# Mutating an antibody against a Catenulispora cupin

The starting design is an antibody Fv, a pair of heavy and light variable domains, modelled against a cupin domain-containing protein from Catenulispora.

Target sequence: MHVFNRSTAQASTTGAVEVVRWEQFQGADQLPFGGMWYSVAPGSSSAKDQHPDVELSLVLGGVAEVEAADGTITAVAAGSGFLLASNESHIVHNSSPDTPVVVFSAYWMPDGDPQNTETRER

Starting design: VH: QVQLVQSGAEVKKPGASVKVSCKGSGYTFTRYSIHWVRQAPGQRLEWIGEIYAGAGYIRYNQKFKGRVTLTVDISASTAYMELSSLRSEDTAVYYCARSKYGKYYLDIWGQGTLVTVSS VL: DVVMTQSPLSLPVTPGEPASISCRSSQSVVLRIGSSYINWYLQKPGQSPQLLIYGIFTRYSGVPDRFSGSGSGTDFTLKISRVEAEDVGVYYCMQVGPDLNTFGQGTKVEIK

The predicted pose of the binder on its target:
């Protein structure tokens, strides 16, 4: 059994966002998906993100305010999750004055798309 | 044993094309991207592009877009890089390297293929 | 375009001494929500590059623990706590980006 511990792991921080990638943990190479925890500091937002991977996100703490490409913002509280389709643009906002948003994300490439043989940015 | 084995050295004239092969063995080829990286004599490594063997997903360094074509033959577990309109500055060792899809590091590299472009 | 700048470009060392290699990016490049991703490779004389460190900190399987990576933002460091003769070669940092992967110039480590 391999235990992944966020509090003792190494993190990379850019501005108000802290990321702990699961690739650093013993046993993570057995996973068929990429995994990470991330946090958004109080009163802050993530950078805009968009990628070909499907992403399942589970909110572990705080309230994630997820902005879609059309500007719609959906609040996702701790204990709930959200699924981002391939290339679905998103920003995670945290309007709380004192509580970080903490999220687990799993991400993977959807099964092959034979129509996508041209250059595909990720 | 996991390995990537590349085709042999090539000598080309300016304006020609070259196609380098990279055969993977000892692993599930379709679960990995193949990246291409070159190194001119005495110069830094330069990333050319990647192709995901499982789905034809391709990225190119814009410096080479229009001159480079990446392909795979899944049944042969082989990736190819074709570079056209060769110039003397394209003289380099060309490497293939793999990355498991969803990972961002190149864990196994081919032996390199020297391409010499001279008139 | 992102430029990766290594310092020093040449690093003569005495065996048993520490070594430190700096890598600086011209701009912060975020790979997935708010983080940089830097790899370190060693190219020994006459060989293909080999992976040492990935994701800024993580040693690849089989890499000795005398190698460590650190950094954030635009500044990253590879350290060798005690250089051994087998550590000679050219060290490259690589920044992973959404559109482009970029190598530094290389740092040649050699025994003096």

Numbering runs sequentially along each chain, and binder residues are marked heavy or light. The light chain makes most of the initial contacts. In its CDR-L1 loop, light R32 forms salt bridges with target D53 and E55, while light I33 rests against target M36, Y38 and S46. Light Y37 and Y54 hydrogen-bond to target E23. Heavy Y52, Y57 and Y101 gather around target M109.

All structures and binding effects here are computed estimates, with no experiment behind them. Each round tests a mutation on the baseline, the best design so far.

## Heavy Y101Q

Heavy Y101, in CDR-H3, lies against target M109. What does changing it to glutamine do to affinity?

It raises the predicted affinity, and Y101Q enters the baseline. The glutamine keeps the M109 contact, reaches target W108 and hydrogen-bonds to the M109 backbone. A flexible amide probably suits this spot because it can both pack and pair with the main chain.

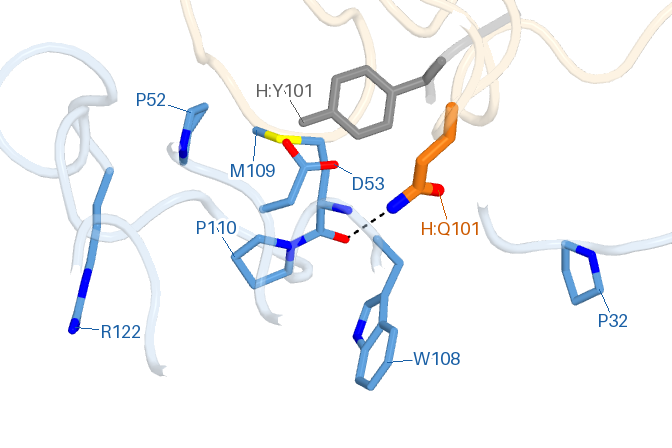
Heavy Y101Q near target W108 and M109, with the old side chain gray, the new one orange and target residues blue. These views use one predicted model apiece and draw its polar contacts as dashes; the discussion ignores those that don't recur across predictions.

## Light G34S

Light G34, in CDR-L1, hydrogen-bonds through its backbone to target T14. Does serine here make a better binder?

No, a worse one by prediction, so glycine stays. The serine touches target V19 but loses the T14 bonding, and neighboring light S35 trades its bond to target R21 for bonding to T14. The loop may need glycine's small size or flexibility to sit well.

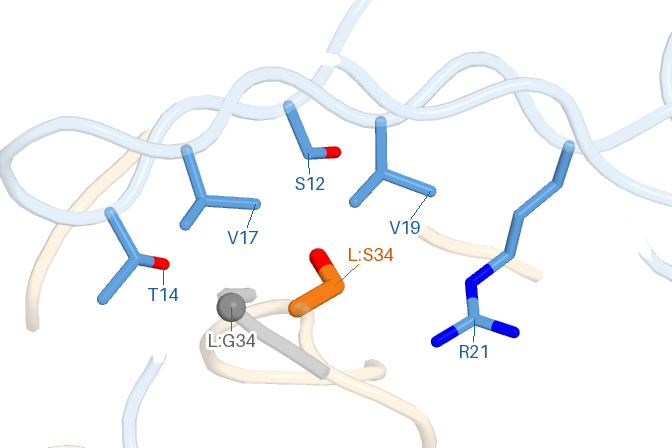
Light G34S beside target T14, V19 and R21.

## Heavy A55S

The backbone of heavy A55, in CDR-H2, hydrogen-bonds to target R120. After a change to serine, does the antibody bind more or less avidly?

Apparently neither in the model, and the baseline stands. The serine only grazes target M109, P110, G112 and R120, so its hydroxyl seems to find no firm partner.

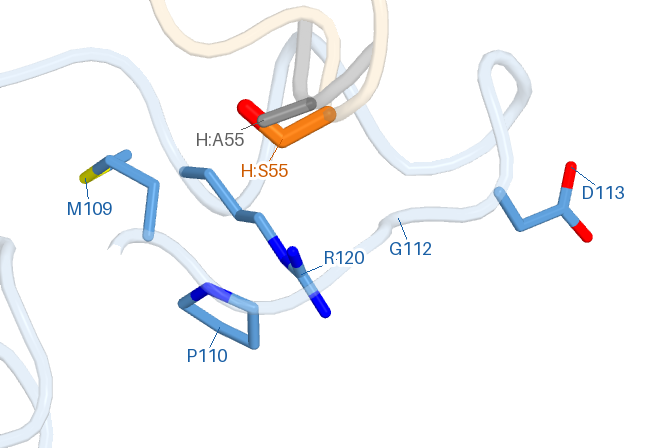
Heavy A55S among target M109, P110, G112 and R120.

## Heavy K103R

Heavy K103, in CDR-H3, only brushes target E23 and A28. What happens to binding if it becomes arginine?

Predicted binding increases greatly, and K103R is carried forward. The arginine hydrogen-bonds to the backbone of target A28, L31 and F33. Since the charge is unchanged, the likely advantage is its broad guanidinium group, which can engage several carbonyl oxygens at once.

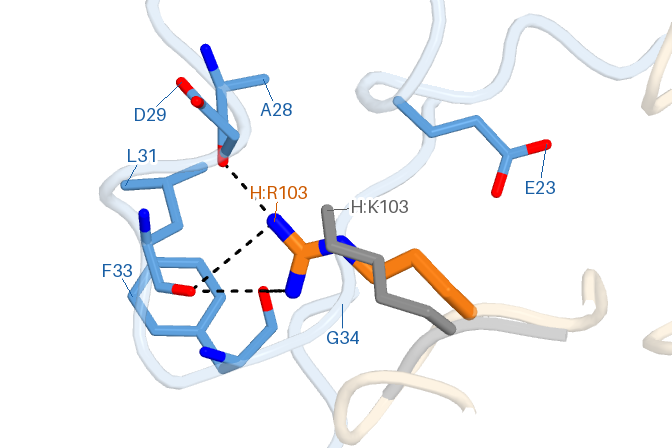
Heavy K103R with target E23, A28, L31 and F33.

## Heavy G54A

Heavy G54, in CDR-H2, makes faint contact with target G112. What outcome would you anticipate from alanine?

Essentially no change is predicted, and the mutation is set aside. The alanine forms a backbone-to-backbone hydrogen bond with G112, but its methyl group appears to add little.

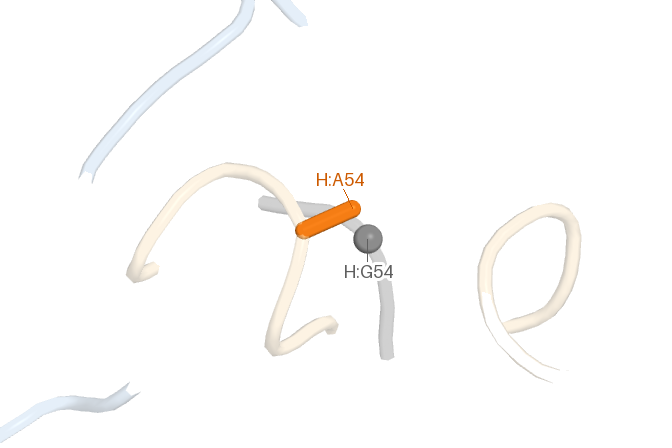
Heavy G54A, with no target residue close enough to be drawn.

## Heavy G54N

Heavy G54 thus still skims target G112. Is the longer, polar asparagine likely to strengthen binding?

No, it is predicted to be neutral, and glycine remains. The asparagine hydrogen-bonds to target D111, while heavy Q101 loses contact with target W108. With alanine also neutral, this position seems tolerant but unrewarding.

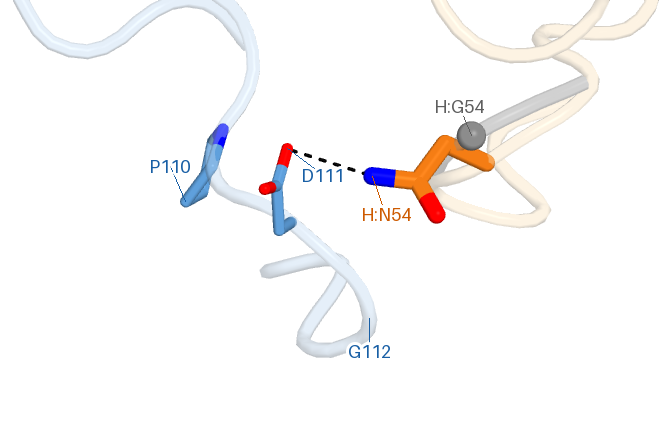
Heavy G54N near target P110, D111 and G112.

## Light L31D

Light L31, in CDR-L1, uses its backbone to hydrogen-bond to target R21. What does aspartate here do to affinity?

It lowers the computed affinity, so leucine is retained. The aspartate forms a salt bridge with R21, but adjacent light R32 loses its hydrogen bond to target H51, its bridge to E55 and its contact with Y107. A negative charge may unsettle a loop lying so near the target's acidic residues.

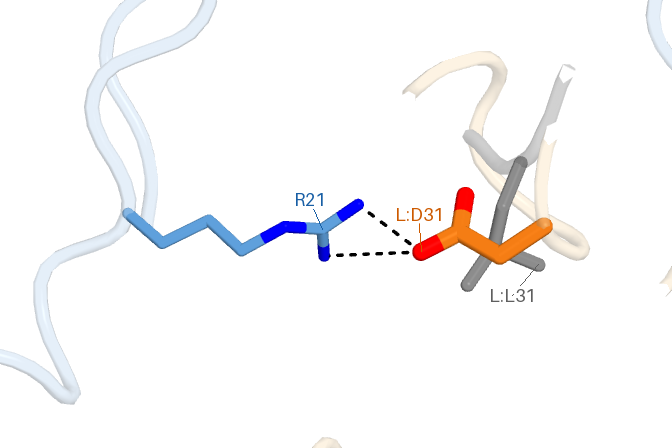
Light L31D beside target R21.

## Heavy Y104E

Heavy Y104, in CDR-H3, just reaches target R21 and Y107. Does glutamate make this a better binder?

No, the modelled binding is no different, and tyrosine stays. The glutamate finds no lasting partner, even with R21 nearby. Elsewhere, heavy K65 gains a salt bridge to target E121 and light R32 lets go of target H51 and E55, shifts that either cancel or matter little.

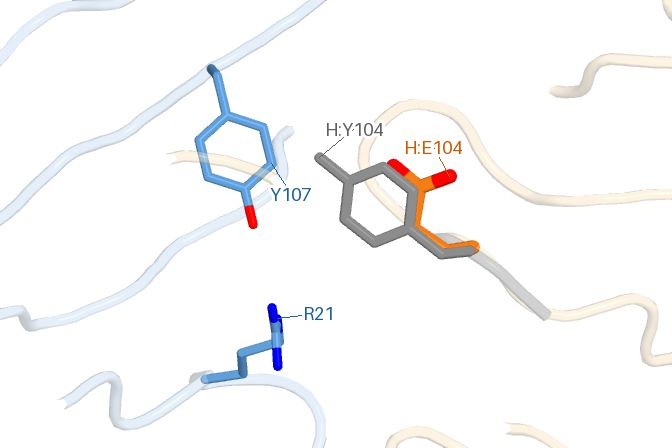
Heavy Y104E with target R21 and Y107.

## Light R32S

Light R32 lies against target M36, H51 and Y107, hydrogen-bonds to H51 and pairs with the charges of D53 and E55. With serine in its place, is binding more or less avid?

Apparently neither: predicted binding looks unchanged, and the baseline keeps arginine. The serine replaces that whole network with a hydrogen bond to target R21. Perhaps the salt bridges barely repay the cost of stripping water from their charges. This also suggests that disturbing light R32 does not fully explain the light L31D result.

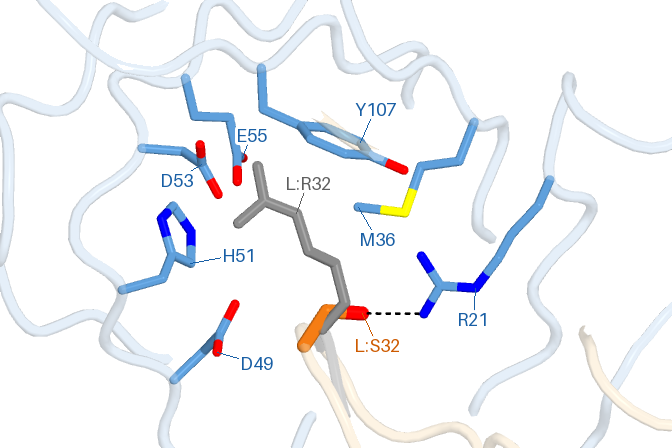
Light R32S among target R21, H51, D53 and E55.

## Light I33M

Light I33 nestles against target M36, Y38 and S46, with a backbone hydrogen bond to D49. What happens if methionine is introduced?

Computed binding stays put, as does the baseline. Methionine covers the same residues and touches D49 without the hydrogen bond. Either hydrophobic side chain seems to fill this space adequately.

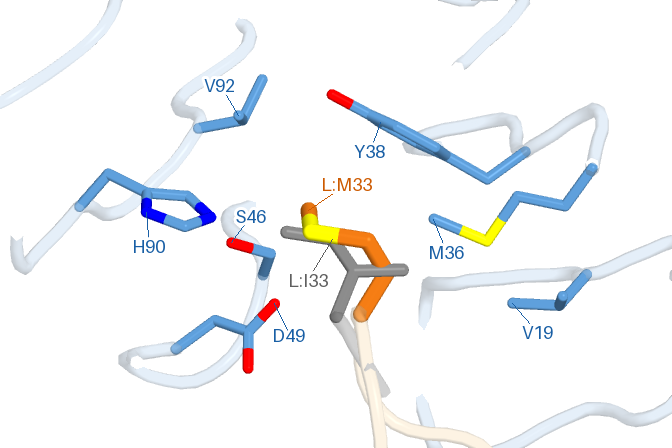
Light I33M against target M36, Y38, S46 and D49.

## Heavy Y105L

Heavy Y105, in CDR-H3, has only a glancing contact with target E23. If you tried leucine, what would you expect?

A decline is predicted, so the mutation is dropped. Leucine makes no stable target contact, and so small a difference does not explain the result. The tyrosine might support the loop's shape or the pairing of the chains.

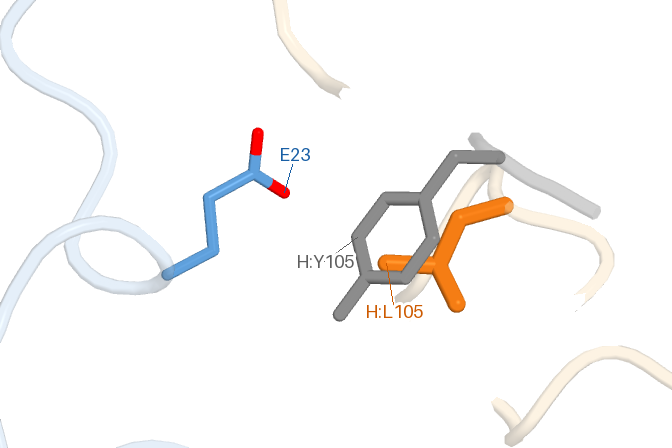
Heavy Y105L near target E23.

## Light T58V

Light T58, in CDR-L2, rests on target Q24. Is valine likely to strengthen binding?

No, it is probably neutral according to the model, and threonine stays. The similarly shaped valine also rests on Q24, suggesting that the hydroxyl is dispensable.

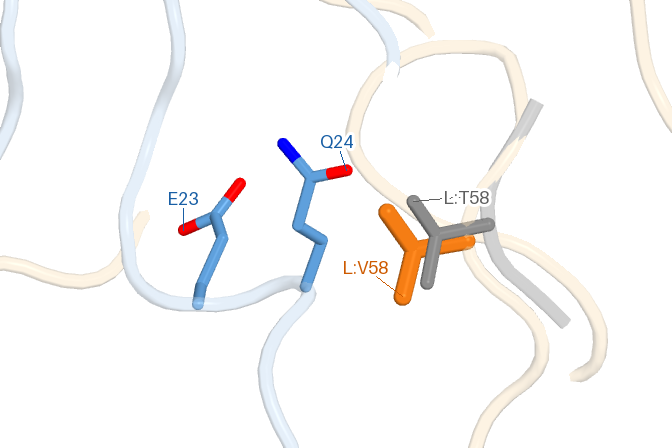
Light T58V beside target E23 and Q24.

## Heavy G102V

Heavy G102, in CDR-H3, lightly touches target G34 and Y107. What does valine do to affinity?

Nothing meaningful: predicted affinity holds steady, and glycine is kept. The valine presses against target F33, D53, Y107 and W108, but heavy Q101 loses its own W108 contact. The added packing may be offset by crowding in the loop.

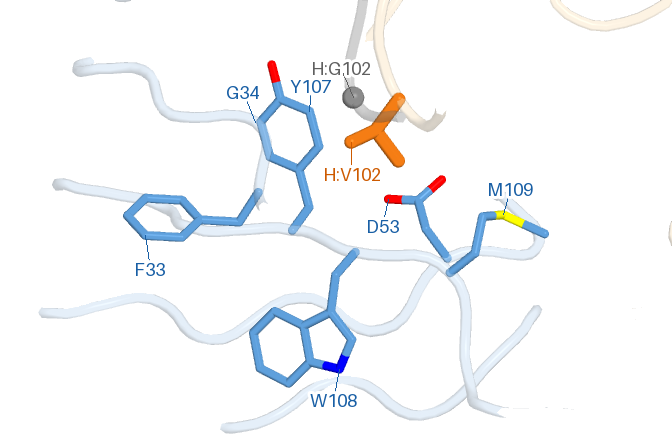
Heavy G102V among target F33, D53, Y107 and W108.

## Heavy G56E

Heavy G56, in CDR-H2, has no consistent contact with the target. Does glutamate make a better binder?

No, it is no different by prediction, and the baseline is unchanged. The glutamate only grazes target D113, another acid, and probably remains mostly in water.

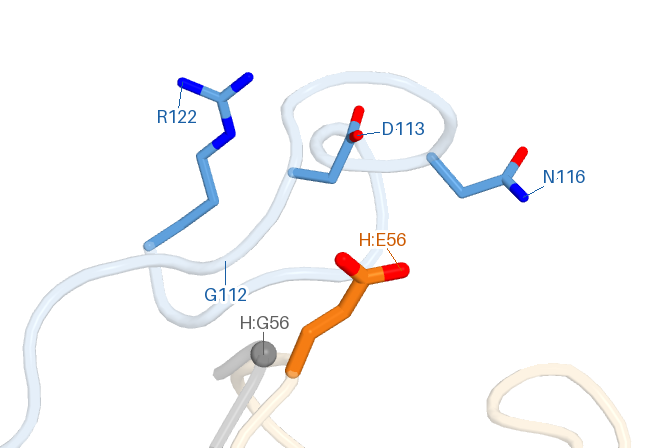
Heavy G56E near target G112, D113, N116 and R122.

## Heavy R31V

Heavy R31, in CDR-H1, scarcely reaches target P32. After a switch to valine, does the antibody bind more or less avidly?

Neither, the model suggests, so arginine remains. Valine has no steady hold on the target, and heavy Q101 stops packing against target M109. Heavy position 31 appears peripheral.

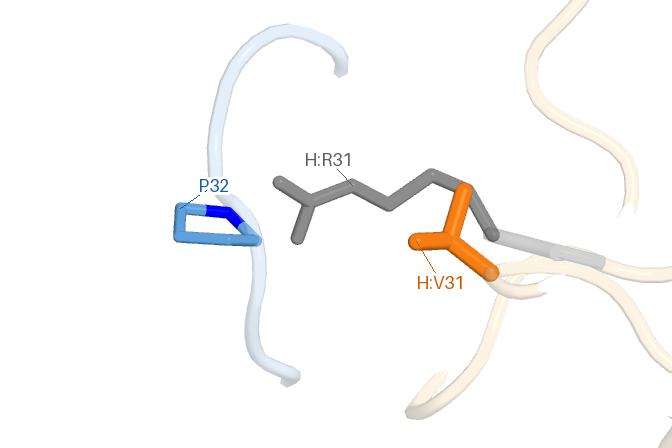
Heavy R31V beside target P32.

## Light S35V

Light S35, in CDR-L1, hydrogen-bonds to target S12 and R21 and touches V19. What happens to binding with valine there?

It is expected to stay level, and the mutation is not adopted. Valine lies against target S12, T13, T14, V17 and V19, but the serine's hydrogen bonds disappear, as does the one from light L31 to target R21. Wider packing seems to balance the lost polar contacts.

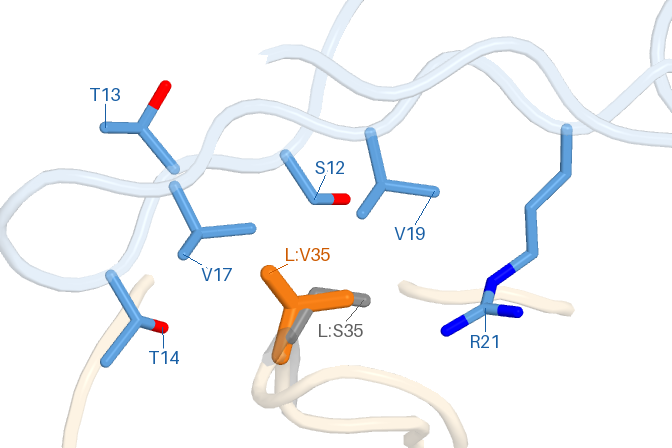
Light S35V with target S12, T14, V17, V19 and R21.

## Heavy S33F

Heavy S33, in CDR-H1, makes no sustained target contact. What outcome would you anticipate from phenylalanine?

An improvement is predicted, and S33F joins the baseline. The ring settles against target M109. Meanwhile, heavy Q101 gains a hydrogen bond to the backbone of target P32, and heavy Y104 meets target Y107. The larger side chain probably fills a gap beside the hydrophobic methionine and may help seat CDR-H3.

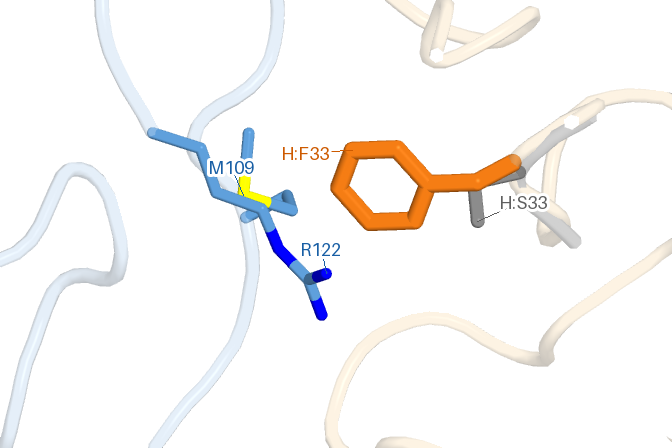
Heavy S33F near target M109 and R122.

## Heavy S33F, Y101Q and K103R together

Which design comes out best? It is the one carrying these three heavy chain mutations. It is predicted to bind far better than the starting design, and its interface is modelled with confidence.

Final design: VH: QVQLVQSGAEVKKPGASVKVSCKGSGYTFTRYFIHWVRQAPGQRLEWIGEIYAGAGYIRYNQKFKGRVTLTVDISASTAYMELSSLRSEDTAVYYCARSKQGRYYLDIWGQGTLVTVSS VL: DVVMTQSPLSLPVTPGEPASISCRSSQSVVLRIGSSYINWYLQKPGQSPQLLIYGIFTRYSGVPDRFSGSGSGTDFTLKISRVEAEDVGVYYCMQVGPDLNTFGQGTKVEIK

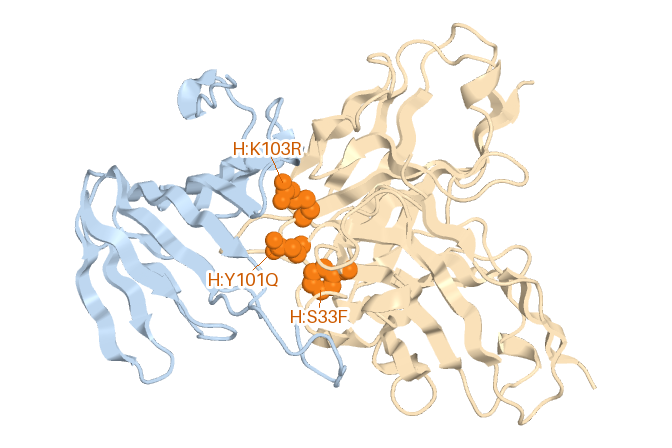
The whole final complex, with the target pale blue, the binder pale orange and side chains that differ from the start as orange spheres.

## What does this target want from a binder?

The predictions favor aromatic side chains around target M109, supplied by heavy F33, Y52 and Y57. They also favor long hydrogen-bond donors in CDR-H3 that reach the target's backbone. Heavy R103, the source of the largest gain, engages target A28, L31 and F33. Heavy Q101 engages target P32 and M109, and heavy K100 engages target D29 and L31.

On the light chain, the predictions favor the existing fit: glycine at light 34 against target T14, and a hydrophobic residue at light 33 against target Y38 and S46. Light Y37 and Y54 hold target E23, though no round tests them. Light R32 looks central, yet serine does about as well in the model.

The changes to avoid, by prediction, are serine at light 34, aspartate at light 31 and leucine at heavy 105. The mutations tried at heavy 54 to 56 bring no meaningful predicted gain, nor does extra valine packing at heavy 102 or light 35. A new contact seems to help most where the old side chain was doing little and the surrounding loop keeps its hold.